# Side-chain replacements in a minibinder against an Rv3235 family protein

The target is an Rv3235 family protein from Cellulomonadaceae.

Target sequence: MAWAPRPVATAAPEPLTDPGDLARAIVVTAVEVLAGARPLGQLVRWLTPELHEHLADRRAAIGPVAGTVRRASARRATVCRVSDDVAEVTVVVHDGRAVRAAAVRLEVHRRRWRASVLEIY

Starting binder sequence: MKYLEKAKEDEKSYEVKAKDLQAIADLDDNGEFVVLVRIKGKRYFFRVNSFEEVDKKIEEIEKELQ

In silico complex, binder last:
């Protein structure tokens, strides 16, 4: 059998994702996770271990969702590049019931953005 | 006022970016503006009923920081 070539995406370093785009995805996913509509595991790759444990505790404290928030959407994001390795992003999100604001701190770790702070107001 | 000169105003949103200040506001379905402000590394969250109240609230916060 002929040996198949490796996919190009796994063989080369990828550029950093735009921090605004990533923060929007993190906030939308986090809102849905806290509402019980998504598993926390869908966020894990984007979080520091400390933030992951914080969100797990927060999700446990909220308990099962009586109604389901099925779709959240990010409306706006504003990026402040504190340095080449740190971005602080403000995200406006609609959680299916109301407009909310969130703050995300992204830090570069091993050539990828990773969130170290996530506050949803 | 300097914030209005830098704000992107449309019918439902308000945004300003300056060296020591970032503010973002968006209109909720109940007629309130949802506002998050970052000034000198501190974050302030509030709800107000108009763009004029956003500017007023930011000015109040700035005075407290002097």

All structures and effects described here are computed by a structural model and, though plausible, have not been checked by experiment.

## 1. Position 26

The starting design is the first reference, and each mutant is built on the reference current at the time. The first changes binder aspartate 26 to glutamate. On the binder's second strand, Asp26 forms a salt bridge with target Arg75 and packs against target Val92.

The replacement is predicted to be harmless, but brings no gain and is not kept. Glu26 retains both interactions and also reaches target Val99, while hydrogen bonds from binder Ser13 and Leu27 to the target disappear. These changes may cancel out.

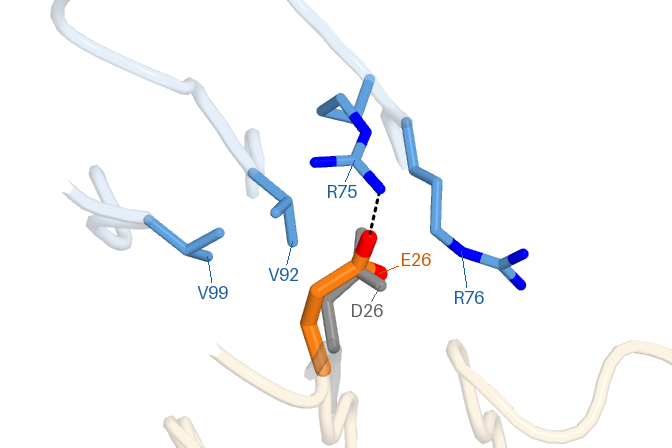
Aspartate 26 to glutamate, with the old side chain in gray, the new one in orange, and target Arg75, Arg76, Val92 and Val99 in blue. In every panel, a dashed line is a polar contact in that particular model; the text goes by what most predictions agree on, which may be fewer bonds.

## 2. Positions 24, 26, 28 and 36

This mutant changes isoleucine 24 to alanine, aspartate 26 to valine, aspartate 28 to tryptophan and leucine 36 to glutamine. Besides the Asp26 salt bridge, these residues supply broad packing: Ile24 against target Arg76, Thr90 and Val92, Asp28 against target Ala98 and Val99, and Leu36 against target Thr90, Ala101, Ala103 and Tyr121.

By the model, the mutant is less likely to bind, and its placement is uncertain. Lost charge pairing and a polar amide on a largely nonpolar patch are possible causes, though neither is isolated.

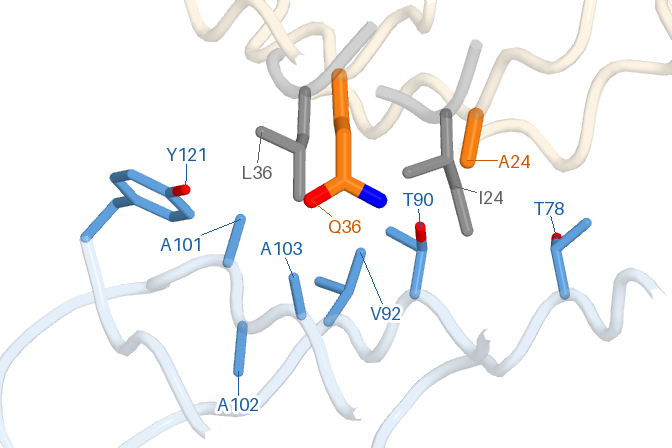
Leucine 36 to glutamine and isoleucine 24 to alanine, overlaid on the reference pose near target Thr90, Val92, Ala101 and Tyr121.

## 3. Positions 15, 26, 43 and 47

The replacements are glutamate 15 to serine, aspartate 26 to leucine, arginine 43 to lysine and arginine 47 to tryptophan. Glu15 pairs with target Arg76 and hydrogen-bonds to target Thr78, while Asp26 pairs with target Arg75. On the binder's fourth strand, Arg43 touches target Ala103 and Arg47 hydrogen-bonds to the backbone of target Val99.

The set is predicted to destabilize the complex severely, leaving no dependable arrangement. Removing the acidic partners of both target arginines may contribute.

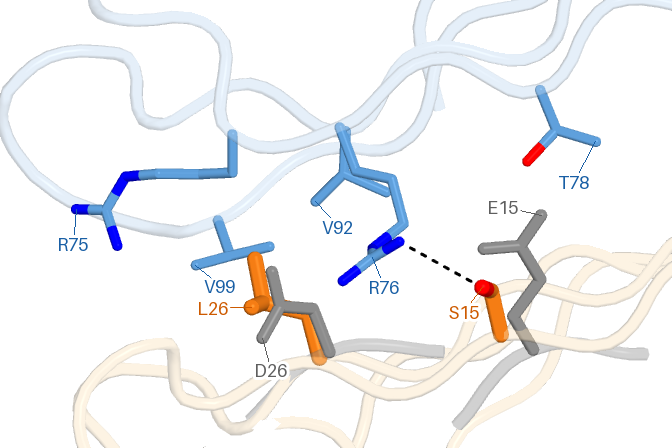
Aspartate 26 to leucine and glutamate 15 to serine, with target Arg75, Arg76, Thr78, Val92 and Val99.

## 4. Position 45

Here the replacement is phenylalanine 45 to tryptophan. Phe45, on the binder's fourth strand, rests against target Ala101 and Tyr121.

The model predicts a harmful effect and cannot place the mutant reliably. Tryptophan is also aromatic, but its fused rings may be too wide for this site.

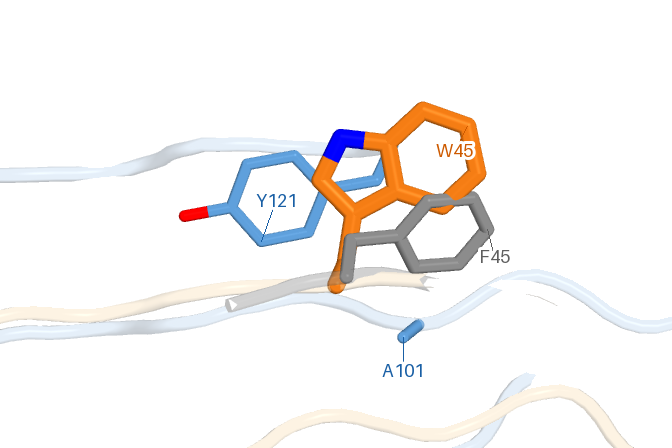
Phenylalanine 45 to tryptophan, beside target Ala101 and Tyr121.

## 5. Positions 28, 36, 38 and 43

This mutant combines aspartate 28 to tyrosine, leucine 36 to alanine, arginine 38 to tyrosine and arginine 43 to glutamine. Asp28 hydrogen-bonds to the backbone of target Val99, Leu36 covers the patch around target Ala101, Arg38 forms a salt bridge with target Glu88, and Arg43 touches target Ala103.

It is much less likely to bind, by the model, and no convincing complex emerges. Alanine may leave a cavity, and the loss of both arginines removes positive charge near Glu88, but the effects cannot be separated.

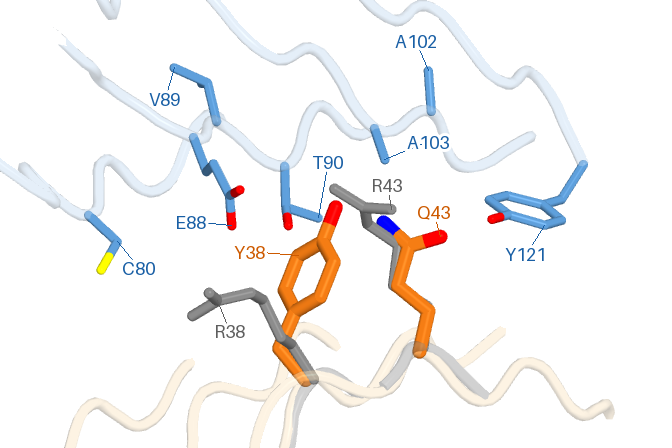
Arginine 43 to glutamine and arginine 38 to tyrosine, overlaid on the reference pose near target Cys80, Glu88, Ala103 and Tyr121.

## 6. Positions 13, 27, 28 and 38

The changes are serine 13 to alanine, leucine 27 to glycine, aspartate 28 to methionine and arginine 38 to alanine. Ser13 hydrogen-bonds to target Arg76, and the Leu27 backbone to target Arg75. Asp28 lies against target Ala98 and Val99, and Arg38 pairs with target Glu88.

Together they are predicted to be very harmful, and the binding geometry is unresolved. Several polar groups vanish at once, and glycine may loosen the second strand.

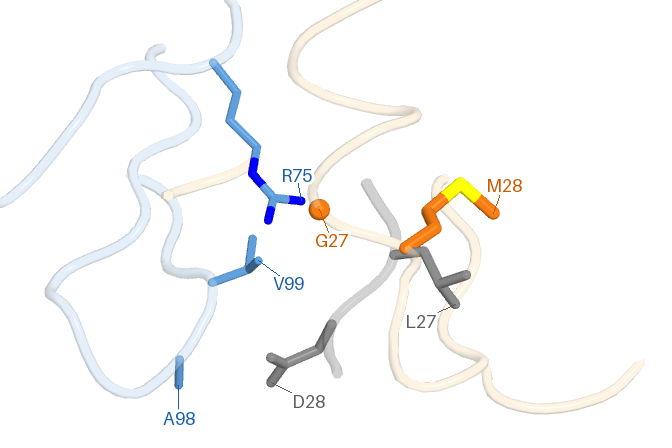
Aspartate 28 to methionine and leucine 27 to glycine, overlaid on the reference pose near target Arg75, Ala98 and Val99.

## 7. Position 17

On the binder's first strand, the replacement is lysine 17 to asparagine. Lys17 packs against target Thr78 and hydrogen-bonds to the backbone of target Val79.

The mutant is about as likely to bind as the reference, by the model, and the reference stands. Asn17 makes the same contacts, suggesting that the site needs a hydrogen-bonding group more than a positive charge.

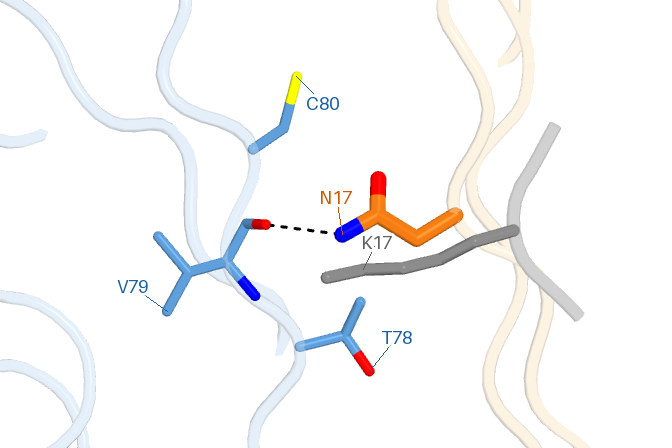
Lysine 17 to asparagine, with target Thr78, Val79 and Cys80.

## 8. Positions 15, 28, 29 and 45

This mutant changes glutamate 15 to aspartate, aspartate 28 to glutamine, aspartate 29 to phenylalanine and phenylalanine 45 to leucine. Glu15 engages target Arg76 and Thr78, Asp28 meets target Val99, and Phe45 lies on target Ala101 and Tyr121. Asp29, in a loop, only grazes target His94.

Strong destabilization of the complex is predicted, with no settled position for the binder. A shorter acid at 15 and the missing ring at 45 are among the candidate causes.

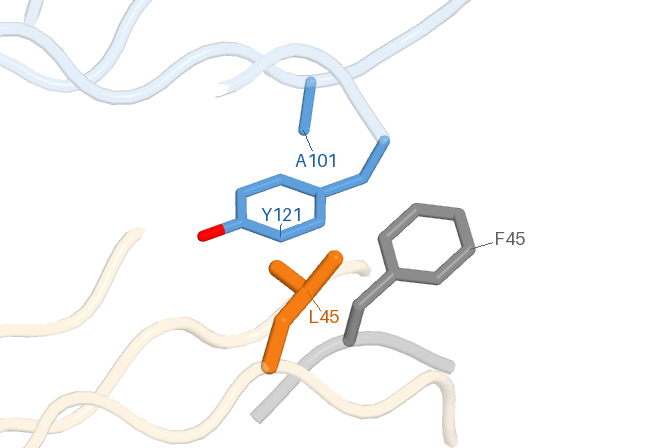
Phenylalanine 45 to leucine, beside target Ala101 and Tyr121.

## 9. Position 13

The replacement is serine 13 to glutamate. Ser13, on the binder's first strand, touches and hydrogen-bonds to target Arg76.

The model finds this mutant less likely to bind and offers no trustworthy contacts to explain why. An acid beside an arginine looks attractive, but Arg76 already pairs with binder Glu15, and a longer charged side chain may crowd that pair.

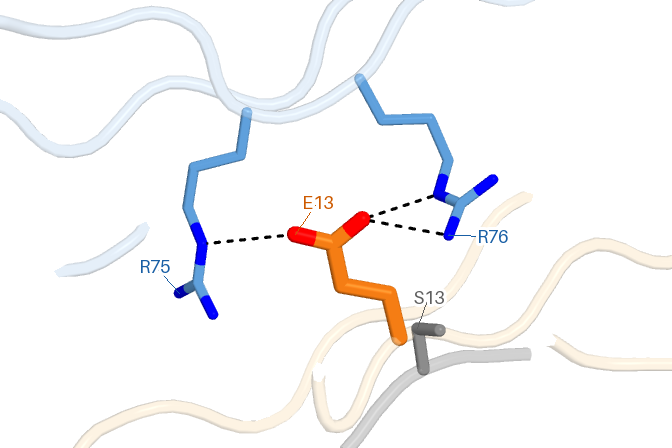
Serine 13 to glutamate, near target Arg75 and Arg76.

## 10. Position 34

On the binder's third strand, the change is valine 34 to leucine. Val34 packs against target Val99 and Arg100.

Although chemically mild, it is predicted to destabilize the complex, and the docking becomes uncertain. Leucine is longer and lacks the β-branching that suits a strand, so it may fit less snugly.

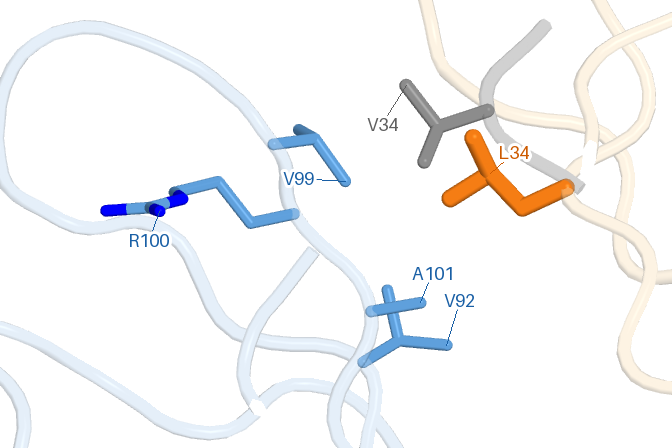
Valine 34 to leucine, with target Val92, Val99, Arg100 and Ala101.

## 11. Position 45

This mutant changes phenylalanine 45 to glutamine, at the contact with target Ala101 and Tyr121.

The replacement is predicted to be harmful, and the complex is poorly defined. A flexible amide probably cannot supply the flat packing surface of a ring. Taken with the tryptophan result, this suggests that the site prefers a single aromatic ring.

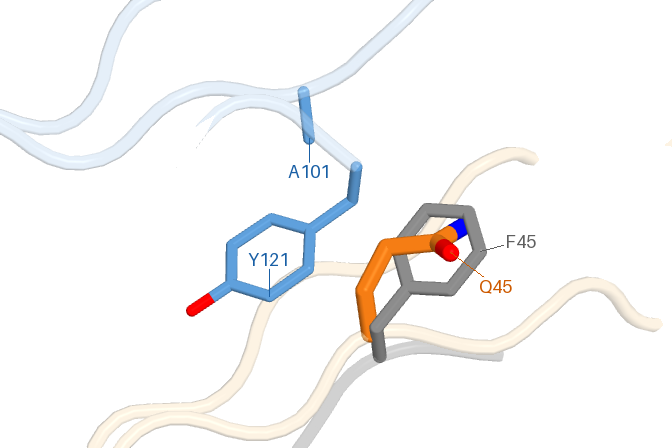
Phenylalanine 45 to glutamine, beside target Ala101 and Tyr121.

## 12. Position 38

The replacement is arginine 38 to lysine. From the binder's third strand, Arg38 packs against target Glu88 and forms a salt bridge with it.

The change is predicted to be harmless, without advantage, and is not adopted. Lys38 keeps the salt bridge and binder Arg43 also pairs with Glu88, although binder Lys17 loses its contacts. Either positive side chain appears to serve here.

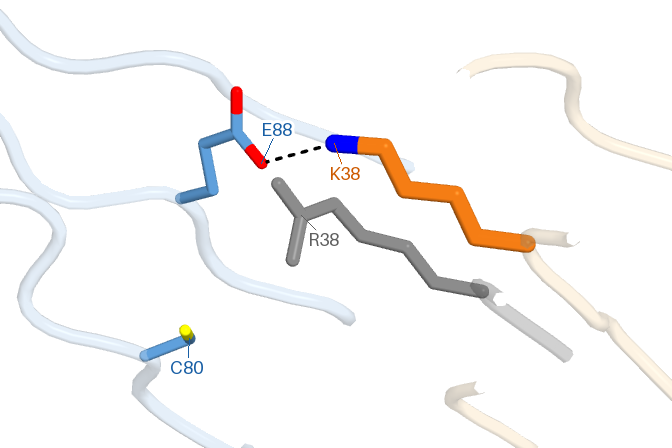
Arginine 38 to lysine, with target Cys80 and Glu88.

## 13. Positions 17, 26, 29 and 45

This mutant combines lysine 17 to asparagine, aspartate 26 to glutamate, aspartate 29 to glutamate and phenylalanine 45 to tyrosine. In the reference, Lys17 contacts target Thr78 and Val79, Asp26 pairs with target Arg75, Asp29 brushes target His94, and Phe45 rests on target Ala101 and Tyr121.

The combination is predicted to stabilize the complex and becomes the reference, with all four replacements carried forward. Glu29 now forms a salt bridge with Arg75 and a hydrogen bond with His94, while Glu26 switches to target Arg76. Asn17 and Tyr45 preserve their predecessors' contacts, and binder Ser13 loses its hydrogen bond to Arg76.

The longer acids may engage the two arginines more effectively. The replacements at 17 and 26 are each neutral alone, which points to position 29, position 45 or a joint effect.

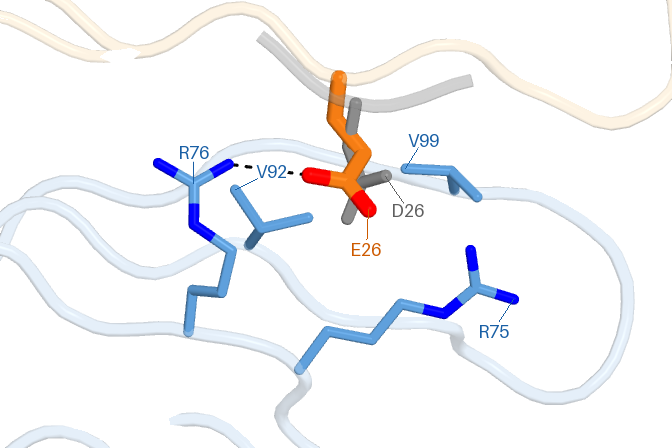
Aspartate 26 to glutamate, with target Arg75, Arg76, Val92 and Val99.

## 14. Position 33

The change is phenylalanine 33 to tyrosine. Phe33 lies on the binder's third strand and has no lasting contact with the target.

By the model, the mutant is less likely to bind, so Phe33 stays. Tyr33 does not engage the target either. Elsewhere, binder Tyr14 loses a backbone hydrogen bond to target Arg76, and binder Gln22 trades packing on target Cys80 for backbone hydrogen bonds. The effect is presumably indirect, perhaps through the binder's own packing.

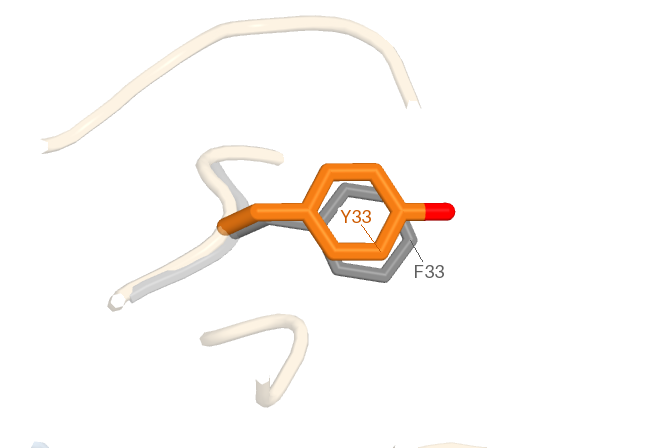
Phenylalanine 33 to tyrosine, with no target residue close enough to be drawn.

## 15. Position 24

On the binder's second strand, the replacement is isoleucine 24 to threonine. Ile24 packs against target Arg76, Thr90 and Val92.

It is predicted to be helpful, and the mutant becomes the reference. Thr24 touches only Thr90, but binder Asn17 now reaches target Cys80, and binder Gln22 hydrogen-bonds to the backbones of target Thr78 and Glu88. A smaller, still β-branched residue may let the strands settle closer and suit the partly polar surroundings. The Gln22 bonds alone are unlikely to explain the gain, since they also form in the Tyr33 mutant.

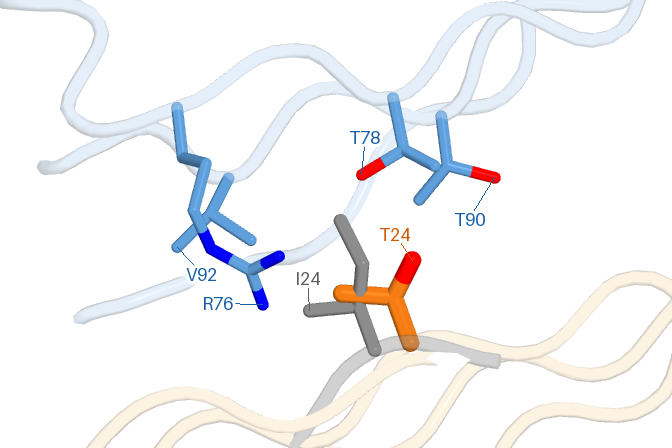
Isoleucine 24 to threonine, with target Arg76, Thr78, Thr90 and Val92.

## 16. Positions 27, 29, 34 and 38

The replacements are leucine 27 to glutamine, glutamate 29 to aspartate, valine 34 to leucine and arginine 38 to lysine. Leu27 makes only marginal contact with target Arg75, which pairs with Glu29. Val34 packs against target Val99 and Arg100, and Arg38 against target Glu88.

The model predicts great harm and finds no reliable binding mode, so the set is dropped. Leu34 is already unfavorable alone in the starting design, and the shorter Asp29 may fall short of Arg75, but their shares are unknown.

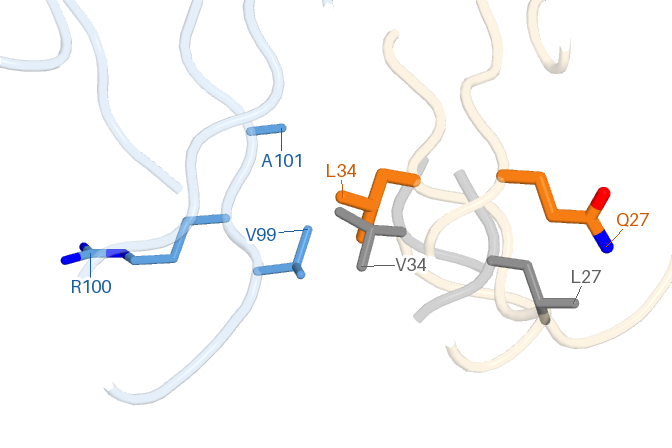
Valine 34 to leucine and leucine 27 to glutamine, with target Val99, Arg100 and Ala101.

## 17. Position 13

This mutant changes serine 13 to alanine. In the current reference, Ser13 packs against target Arg76 without a hydrogen bond.

The replacement is predicted to destabilize the complex and is not kept. Ala13 still touches Arg76, and binder Glu26 even gains a salt bridge with target Arg75, so the contacts do not account for the result. Since glutamate also fares poorly, a small polar residue may suit this position.

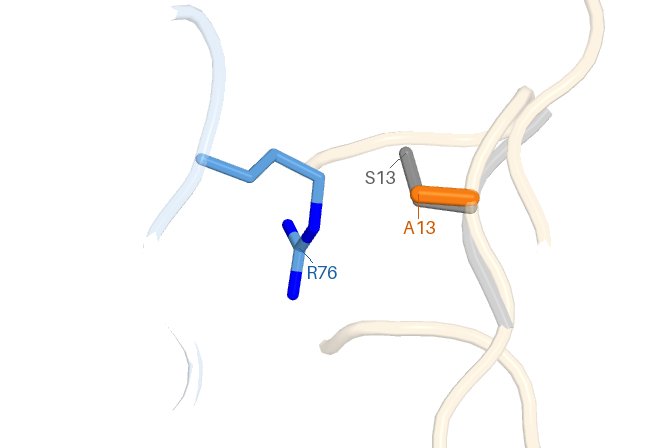
Serine 13 to alanine, beside target Arg76.

## The resulting design

The best design is mutant 15, which carries Asn17, Thr24, Glu26, Glu29 and Tyr45. By the model, it is far more likely to bind than the starting design, and its interface is predicted with confidence.

Final binder sequence: MKYLEKAKEDEKSYEVNAKDLQATAELDENGEFVVLVRIKGKRYYFRVNSFEEVDKKIEEIEKELQ

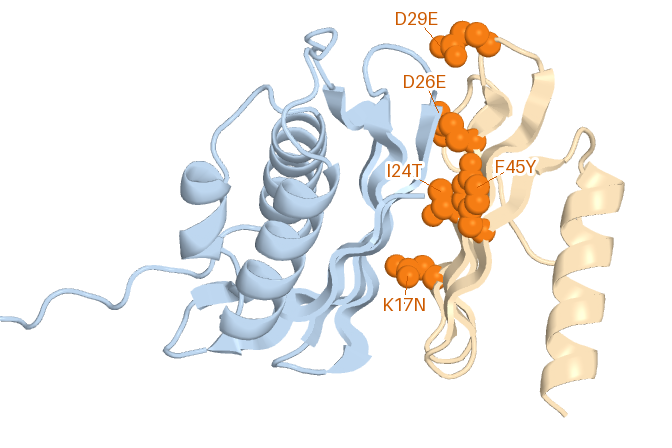
The whole final complex, with the target in pale blue, the binder in pale orange and the side chains that differ from the start as orange spheres.

## What the predictions favor

The predictions favor a binder sheet laid against the target's strands, with matching charges around a closely fitted center. Binder Glu15 and Glu26 pair with target Arg76, and Glu29 with target Arg75. Target Glu88 is met by positive side chains at 38 and 43, with lysine tolerated at 38 in the starting design. Binder Asn17, Gln22 and Arg47 hydrogen-bond to the target's backbone.

For packing, the favored residues are a compact threonine at 24 against target Thr90, valine at 34 against target Val99 and Arg100, and phenylalanine or tyrosine at 45 against target Ala101 and Tyr121. Binder Leu36 spans the central patch, although it is never varied alone.

The predictions argue against tryptophan or glutamine at 45, leucine at 34, glutamate or alanine in place of Ser13, and tyrosine at 33, even though that position makes no steady target contact. They also disfavor combined replacements that strip away the charged partners of the target's arginines and Glu88.